The target is a bacterial protein containing a transcriptional coactivator p15 (PC4) C-terminal domain.

Target sequence: MAEFTFNIEEHLLTLSENDKGWTKELNRVSFNGAEAKWDIRTWSPDHTKMGKGITLTNEEFKTILDAFRK

Starting antibody Fv, with heavy (HC) and light (LC) chains each numbered sequentially: VH: QVQLQQSGAELAKPGASVNLSCKASGYSDDIYFIHWVKQRPGQGLEWIGYIFPDLGSTSYNQQFKDKATLTADKSSSTAYMQLSRLTYEDSSVYYCARLSYSDSPDGDLLDVWGTGTTVTVSS VL: DVLMTQIPLSLPVSLGDQASISCRSSQNLQKGNAKSLLEWYLQKPGQSPKLLIYKVSNRASGVPDRFSGSGSGTDFTLKISRVEAEDLGVYYCFQRFHIPKTFGSGTKLEIK

In silico complex, binder last:
């Protein structure tokens, strides 16, 4: 059985940090070697553990960006 | 289609600052990052950092964090790099590069480079 | 910082030769099955760099199939099956896996 893997390819924003050093971030993340997607998720301080989050396709992320561009 | 036009050569004295620009022309809907790269005369490439223009988010090589400041102006499609407290070691060609990720099944990485801006620091 | 070491620093060739360029990273560029974020760039004399290979082995658009990339972990190779005059210049490997992102020292491919 192949192990679950992830790689943070790009870091964009740190949205918040809790008192234990966990951050909520916007990144581009590759899961299991798949093409990276836009990802909003909590992370442990050393980024070895991930918390709850959601991924967005490029098109979904563009939709969000376009909503703020007018 | 997309081209990057970099600002002209800079001649500056030690201790000064310079502002370099990187203007995109041509149409693109792609989500992209603007990377900046240093090349000293006759030497290799050093990654300075990138900016994500849509959000203004930056990532820096720690060696350049107190040297370079990256900004972008979305209305003019222009990215900027300010180099501060110049020394002779800052004399180099500086490239900007647009890197984008296609949303195709293959996820192609696409690159477009500017022609470089030469900065010369001299007494 | 991840040090990217290229061997050789200079590679003289005759046109039509096979060429092989090595790139070694000081840290692993691979996590489980995730592909290494390792790229190869060519800078021809007097020009800006240009992407040849991304994710170890994927040729960028318009790059001839005489260019191939391979490797994993810390050891990566770029091969040119038949060197042409347009291939001359300096080759750089580049890792985007760790921050800061880093280029290799460069390999100059030259005639003779």
């Amino acid at each position: 059985m192949a192990e679950f893997t992830f790689n943070i390819e790009e870091h964009l924003l740190t949205l918040s940090e809790n008192d234990k050093g966990w951050t909520k971030e916007l990144n581009r993340v590759s899961f299991n070697g798949a093409e990276a997607k836009w990802d909003i998720r909590t992370w442990s301080p050393d980024h070895t553990k991930m918390g709850k989050g959601i991924t967005l396709t490029n098109e979904e992320f563009k939709t969000i960006l376009d909503a703020f561009r007018k | 289609q997309v081209q990057l036009q970099q600002s002209g050569a800079e001649l500056a004295k030690p201790g000064a600052s310079v502002n370099l620009s990187c203007k995109a022309s041509g149409y693109s809907d792609d989500i992209y990052f603007i990377h900046w790269v240093k090349q000293r005369p006759g030497q290799g490439l050093e990654w300075i950092g990138y900016i994500f223009p849509d959000l203004g988010s930056t990532s820096y090589n720690q060696q350049f964090k107190d040297k370079a400041t990256l900004t972008a102006d979305k209305s003019s499609s222009t990215a900027y790099m300010q180099l501060s407290r110049l020394t002779y070691e800052d004399s180099s060609v500086y490239y900007c590069a647009r890197l984008s990720y296609s949303d195709s099944p293959d996820g192609d990485l696409l690159d477009v480079w500017g022609t470089g801006t030469t900065v010369t620091v001299s007494s | 910082d991840v040090l990217m070491t290229q061997i050789p620093l200079s590679l003289p060739v005759s046109l039509g030769d096979q060429a092989s360029i090595s790139c070694r990273s000081s840290q692993n560029l691979q996590k489980g099955n995730a592909k290494s974020l390792l790229e190869w760039y060519l800078q021809k004399p007097g020009q800006s760099p240009k992407l040849l290979i991304y994710k170890v082995s994927n040729r960028a658009s318009g790059v001839p199939d005489r260019f191939s990339g391979s490797g994993s972990g810390t050891d990566f190779t770029l091969k040119i099956s038949r060197v042409e005059a347009e291939d001359l210049g300096v080759y750089y490997c580049f890792q985007r896996f760790h921050i800061p992102k880093t280029f290799g020292s460069g390999t100059k491919l030259e005639i003779k």

All structures and outcomes described here are computed predictions that no measurement has verified.

## Trial 1: HC 101 and LC 32

The replacements are HC Tyr101 to His and LC Gly32 to Ser. The tyrosine, in CDR-H3, rests against target Arg28, while the glycine grazes target Thr5. Predicted affinity is essentially unchanged, and the starting sequence remains the working design.

The histidine keeps the packing and adds a hydrogen bond to Arg28. New bonds also form to target Asn58 and Glu59, but target Glu10 loses a hydrogen bond and its salt bridges, so the changes may cancel.

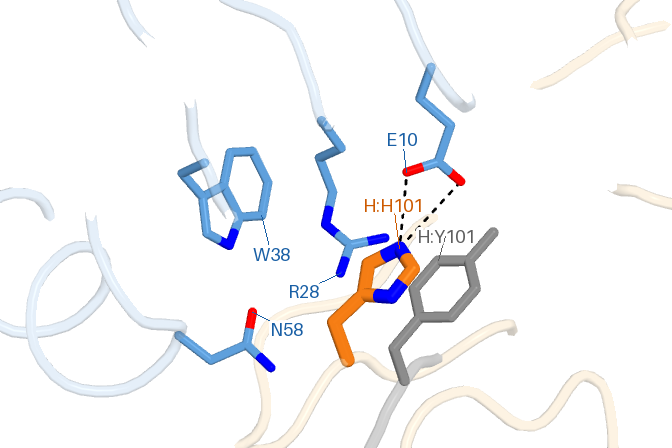
HC Tyr101 to His near target Glu10, Arg28, Trp38 and Asn58, with the old side chain gray, the new one orange and target residues blue. Each close-up shows one of several predicted models, with close polar atoms joined by dashes; the description keeps to bonds found in a majority of the models.

## Trial 2: HC 102 and LC 97

HC Ser102 to Asn changes a residue at the fringe of target Asn58, and LC Phe97 to Lys removes a ring lying against target Asn7. Computed binding goes down, and neither is kept.

The asparagine remains marginal. The lysine hydrogen-bonds to Asn7, but a flexible, charged chain may be a poor substitute for the ring's broad surface.

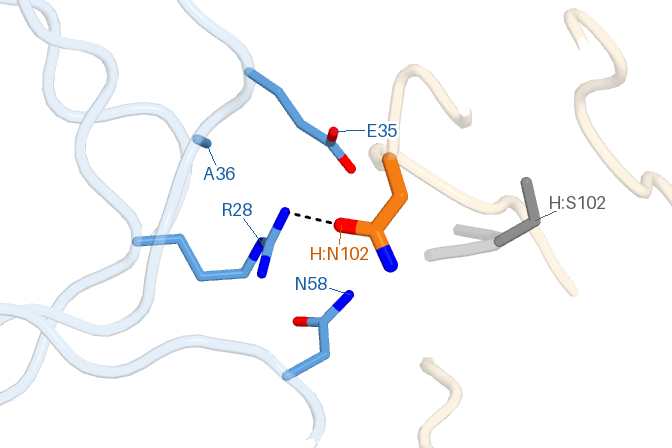
HC Ser102 to Asn, with the old binder superposed on the new pose, near target Arg28, Glu35 and Asn58.

## Trial 3: HC 52, HC 57 and LC 33

This trial combines HC Phe52 to Trp, HC Ser57 to Pro and LC Asn33 to Leu. The phenylalanine meets target Leu12, Trp38 and Phe61, the serine bonds to the Leu12 backbone, and the asparagine brushes target Ala2. The variant is inferior by the score and is dropped.

Its placement is too uncertain to assign contacts. Tryptophan might crowd the hydrophobic patch, or proline might distort CDR-H2.

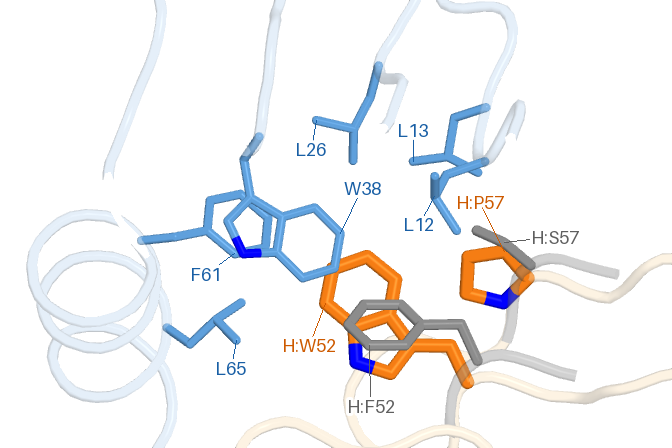
HC Phe52 to Trp and HC Ser57 to Pro beside target Leu12, Leu13, Trp38 and Phe61.

## Trial 4: HC 33 and HC 106

HC Phe33 to His alters a ring that contacts target Glu10, Leu12, Arg28 and Trp38. HC Asp106 to Arg reverses a charge just within reach of target Glu35. Computed binding holds about level, so the working design stands.

The histidine packs against Glu10 and hydrogen-bonds to it, while the arginine forms no salt bridge. HC Tyr101 now reaches target Trp38, perhaps making up for some lost packing.

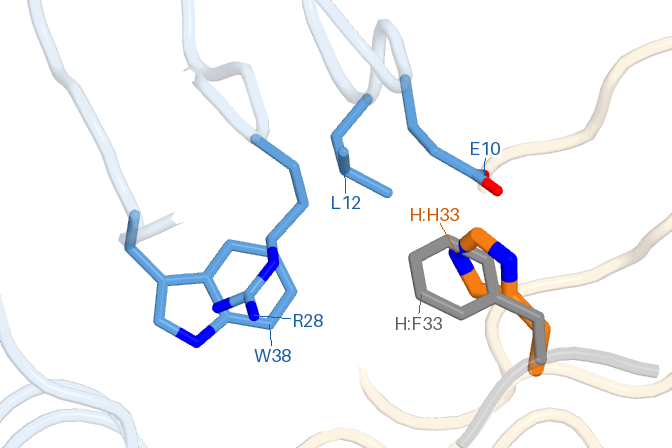
HC Phe33 to His among target Glu10, Leu12, Arg28 and Trp38.

## Trial 5: HC 31, HC 57 and HC 107

The replacements are HC Ile31 to Met, HC Ser57 to Gly and HC Gly107 to Lys. The isoleucine, in CDR-H1, sits against target Trp38, Phe61 and Lys62. The serine bonds to the target Leu12 backbone, and the glycine skims target Glu35. Predicted affinity is higher, and this becomes the working design.

Methionine retains the isoleucine's partners and extends to Asn58 and Leu65 on the target helix. Its longer, unbranched chain plausibly fits this surface better, though its contribution is not isolated. HC Gly57 gives up the serine's bond, and HC Lys107 finds no stable partner.

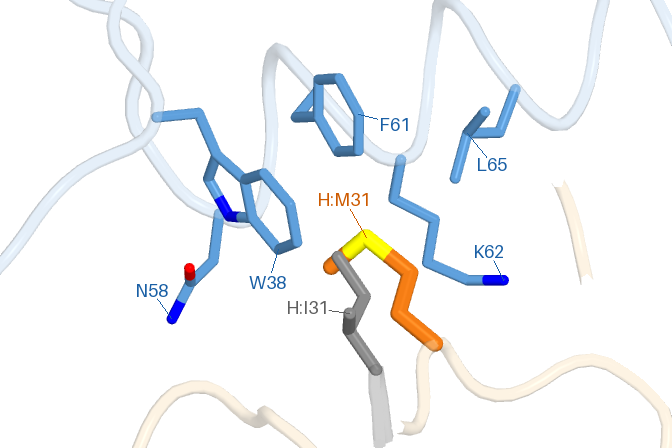
HC Ile31 to Met beside target Trp38, Asn58, Phe61, Lys62 and Leu65.

## Trial 6: HC 50, HC 52 and HC 57

CDR-H2 receives HC Tyr50 to Asn, HC Phe52 to Met and HC Gly57 to Glu. The tyrosine lies on target Glu10 and bonds to the target His11 backbone. The phenylalanine covers target Leu12, Trp38, Phe61 and Leu65, and the glycine lightly touches target Leu12 and Leu13. A large predicted loss rules the set out.

No reliable pose emerges. Removing both rings while placing a charge beside leucines probably undermines the hydrophobic center.

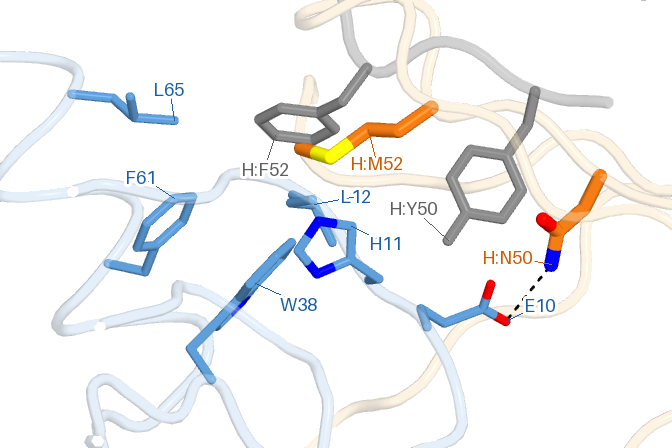
HC Phe52 to Met and HC Tyr50 to Asn near target Glu10, His11, Leu12, Trp38 and Phe61.

## Trial 7: HC 50 and LC 97

HC Tyr50 to Trp replaces the partner of target Glu10 and His11, and LC Phe97 to Thr replaces the ring against target Asn7. The modelled interface deteriorates sharply, and both are discarded.

The model cannot settle on a pose. Like asparagine, tryptophan lacks tyrosine's hydroxyl and shape, which may matter at this strand, but the missing light-chain ring could also be responsible.

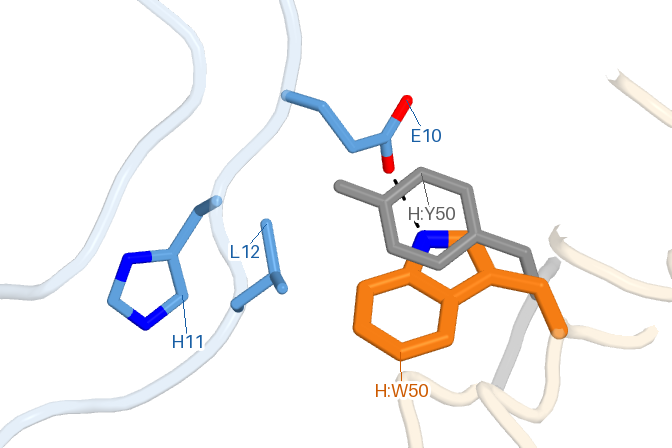
HC Tyr50 to Trp beside target Glu10, His11 and Leu12.

## Trial 8: HC 33, HC 58 and LC 37

HC Phe33 to Leu comes with HC Thr58 to Pro and LC Leu37 to Ile. The ring contacts target Glu10, Leu12, Arg28 and Trp38, the threonine grazes target His11 and Leu12, and the leucine rests on target Glu9. Predicted affinity is much lower, and the working design is retained.

The pose shifts. HC Leu33 hardly reaches Leu12, the proline has no lasting contact, and HC Tyr50 loses its bond to His11, although the isoleucine still meets Glu9. Since histidine was tolerated at HC 33, a flat ring may matter more there than hydrophobicity alone.

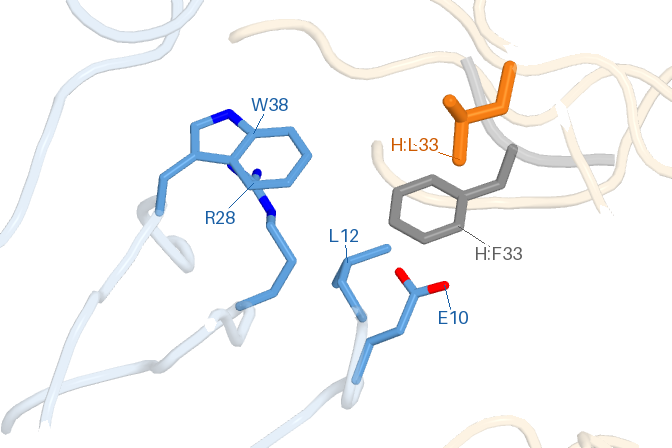
HC Phe33 to Leu among target Glu10, Leu12, Arg28 and Trp38.

## Trial 9: HC 33, HC 52 and LC 96

HC Phe33 to Gln and HC Phe52 to Arg replace the rings that share target Leu12 and Trp38. LC Arg96 to Ser changes a residue now only loosely touching target Glu9. Computed binding goes down steeply, and none is adopted.

In a shifted pose, the glutamine hydrogen-bonds to target Glu10, the new arginine forms a salt bridge with it, and the serine makes no steady contact. These exposed polar bonds apparently cannot repay the lost aromatic packing.

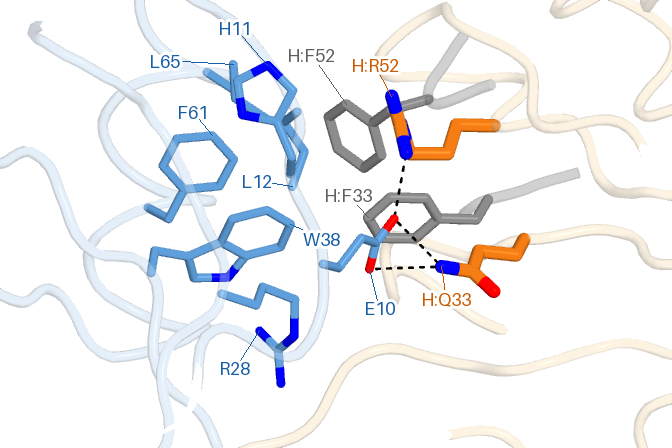
HC Phe52 to Arg and HC Phe33 to Gln near target Glu10, Leu12, Arg28, Trp38 and Phe61.

## Trial 10: HC 57 and HC 101

Here HC Gly57 to Val adds bulk near target Leu12 and Leu13. HC Tyr101 to Glu removes a residue that currently hydrogen-bonds to target Glu10. The pair is far inferior by the score and is set aside.

With no dependable pose, explanations are tentative. Glutamate could repel Glu10, and branched valine may not fit where serine and glycine do.

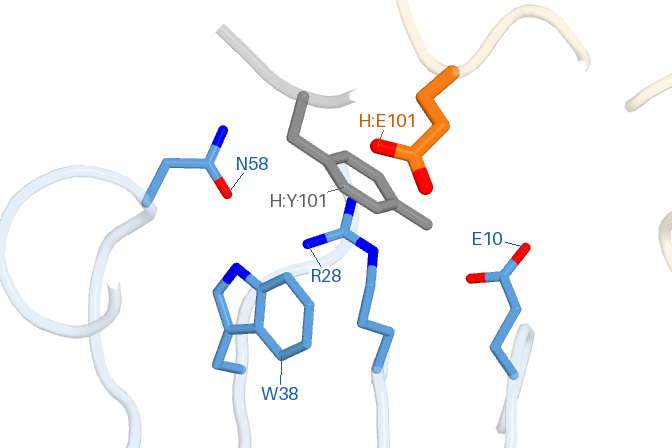
HC Tyr101 to Glu, superposed on the earlier design's pose, near target Glu10, Arg28, Trp38 and Asn58.

## Trial 11: HC 103 and LC 34

The replacements are HC Asp103 to Tyr, at a position without a regular target partner, and LC Ala34 to Gly, against target Gly33. The modelled interface improves, and both enter the working design.

The tyrosine packs against target Asn58 and Lys62, while the glycine's contact is lighter than the alanine's. Salt bridges also form from HC Asp29 to target Lys62 and from LC Arg96 to target Glu10. Added coverage of the helix is a plausible cause, though the replacements are not tested separately.

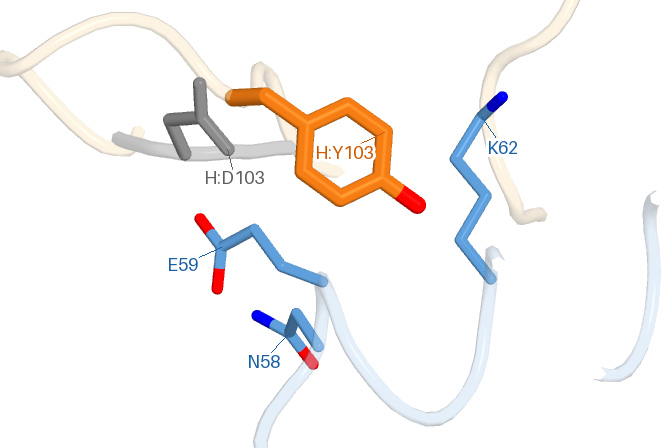
HC Asp103 to Tyr beside target Asn58, Glu59 and Lys62.

## Trial 12: HC 54 and HC 107

HC Asp54 to Glu lengthens a side chain that touches target Leu65 and forms a salt bridge with target Arg69. HC Lys107 to Ala shortens one at the edge of target Glu35. Predicted affinity is far lower, so neither is carried forward.

The pose becomes uncertain. Glutamate preserves the charge, so aspartate's shorter reach may be important, unless the lysine contributes more than its faint contact suggests.

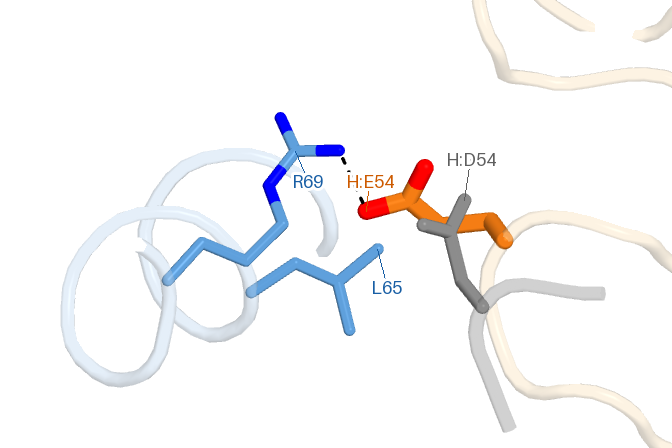
HC Asp54 to Glu beside target Leu65 and Arg69.

## Trial 13: HC 30 and LC 37

HC Asp30 to Gln neutralizes a residue that grazes target Arg69, and LC Leu37 to Phe enlarges one lying on target Glu9. The result is a large predicted loss, leaving the working design as it is.

The glutamine has no stable contact. The phenylalanine still meets Glu9, but LC Ile99 loses its packing against target Glu9 and Glu10. Disturbed packing or weaker attraction to Arg69 could contribute, though the contacts hardly explain so large a drop.

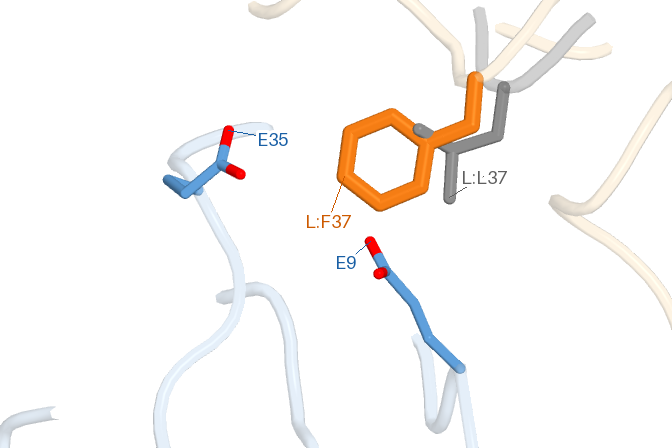
LC Leu37 to Phe near target Glu9 and Glu35.

## Trial 14: LC 31 and LC 97

LC Lys31 to Phe replaces a residue that lies against target Thr5 and bonds to the target Phe6 backbone. LC Phe97 to His changes the ring on target Asn7. Computed binding goes down, and the pair is not kept.

LC Phe31 makes only glancing contacts. The histidine keeps the main-chain bond to Asn7 and adds another hydrogen bond, but loses the packing. As with lysine there, polar bonding may not replace the phenyl surface.

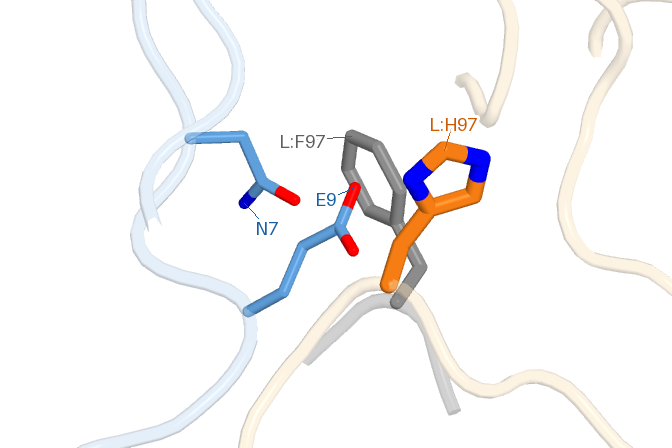
LC Phe97 to His beside target Asn7 and Glu9.

## Trial 15: LC 60 and LC 100

LC Ala60 to Phe and LC Pro100 to Glu change residues that make no consistent contact with the target. The variant is superior by the score and becomes the working design.

Neither new side chain engages the target, so the contacts offer no direct explanation. HC Ser59 gains a bond to the target His11 backbone, and LC Ile99 trades target Glu9 for Ile8, perhaps because CDR-L3 relaxes without its proline.

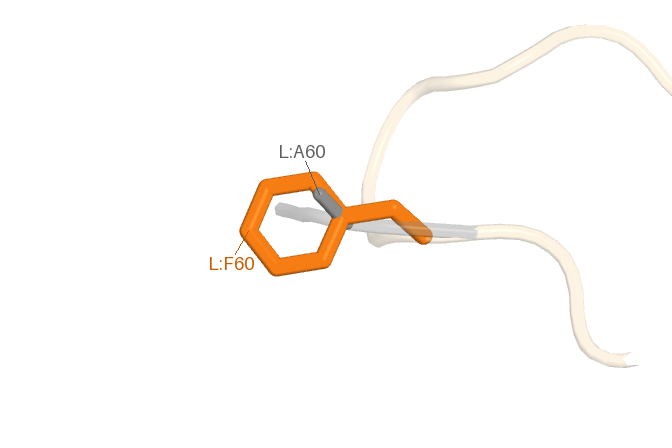
LC Ala60 to Phe, with no target residue close enough to be drawn.

## What the target wants from a binder

The best design carries the replacements from trials 5, 11 and 15. Its modelled interface is confident, and its predicted affinity is far higher than at the start.

Its sequence: VH: QVQLQQSGAELAKPGASVNLSCKASGYSDDMYFIHWVKQRPGQGLEWIGYIFPDLGGTSYNQQFKDKATLTADKSSSTAYMQLSRLTYEDSSVYYCARLSYSYSPDKDLLDVWGTGTTVTVSS VL: DVLMTQIPLSLPVSLGDQASISCRSSQNLQKGNGKSLLEWYLQKPGQSPKLLIYKVSNRFSGVPDRFSGSGSGTDFTLKISRVEAEDLGVYYCFQRFHIEKTFGSGTKLEIK

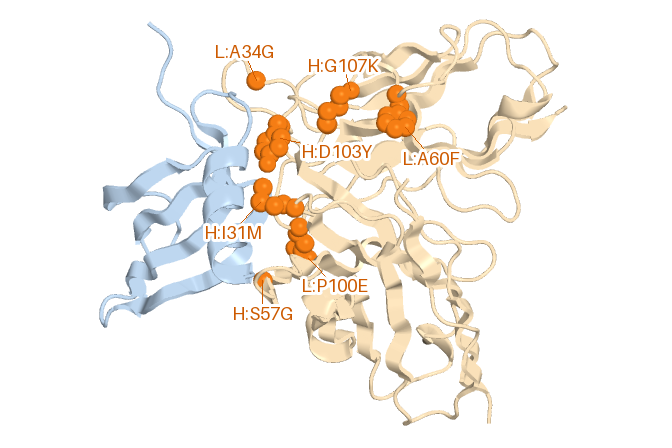
The final complex, with the target pale blue, the binder pale orange and side chains that differ from the start as orange spheres.

The predictions favor covering target Leu12, Trp38, Phe61 and Leu65 with nonpolar side chains: methionine at HC 31 and phenylalanine at HC 33 and HC 52. Along the target helix, they favor tyrosine at HC 103, which finally rests on target Glu59, and aspartates at HC 29 and HC 54 opposite target Lys62 and Arg69. A ring at HC 101 suits target Arg28.

Along the target strand from Phe6 to His11, the favored partners are HC Tyr50, LC Lys31, LC Leu37, LC Phe97 and LC Ile99, with LC Lys101 balancing target Glu10.

Because every trial combines replacements, individual preferences remain inferences. The predictions disfavor removing the central rings, putting tryptophan at HC 50 or HC 52, using anything larger than serine at HC 57, and trading broad packing for exposed polar bonds.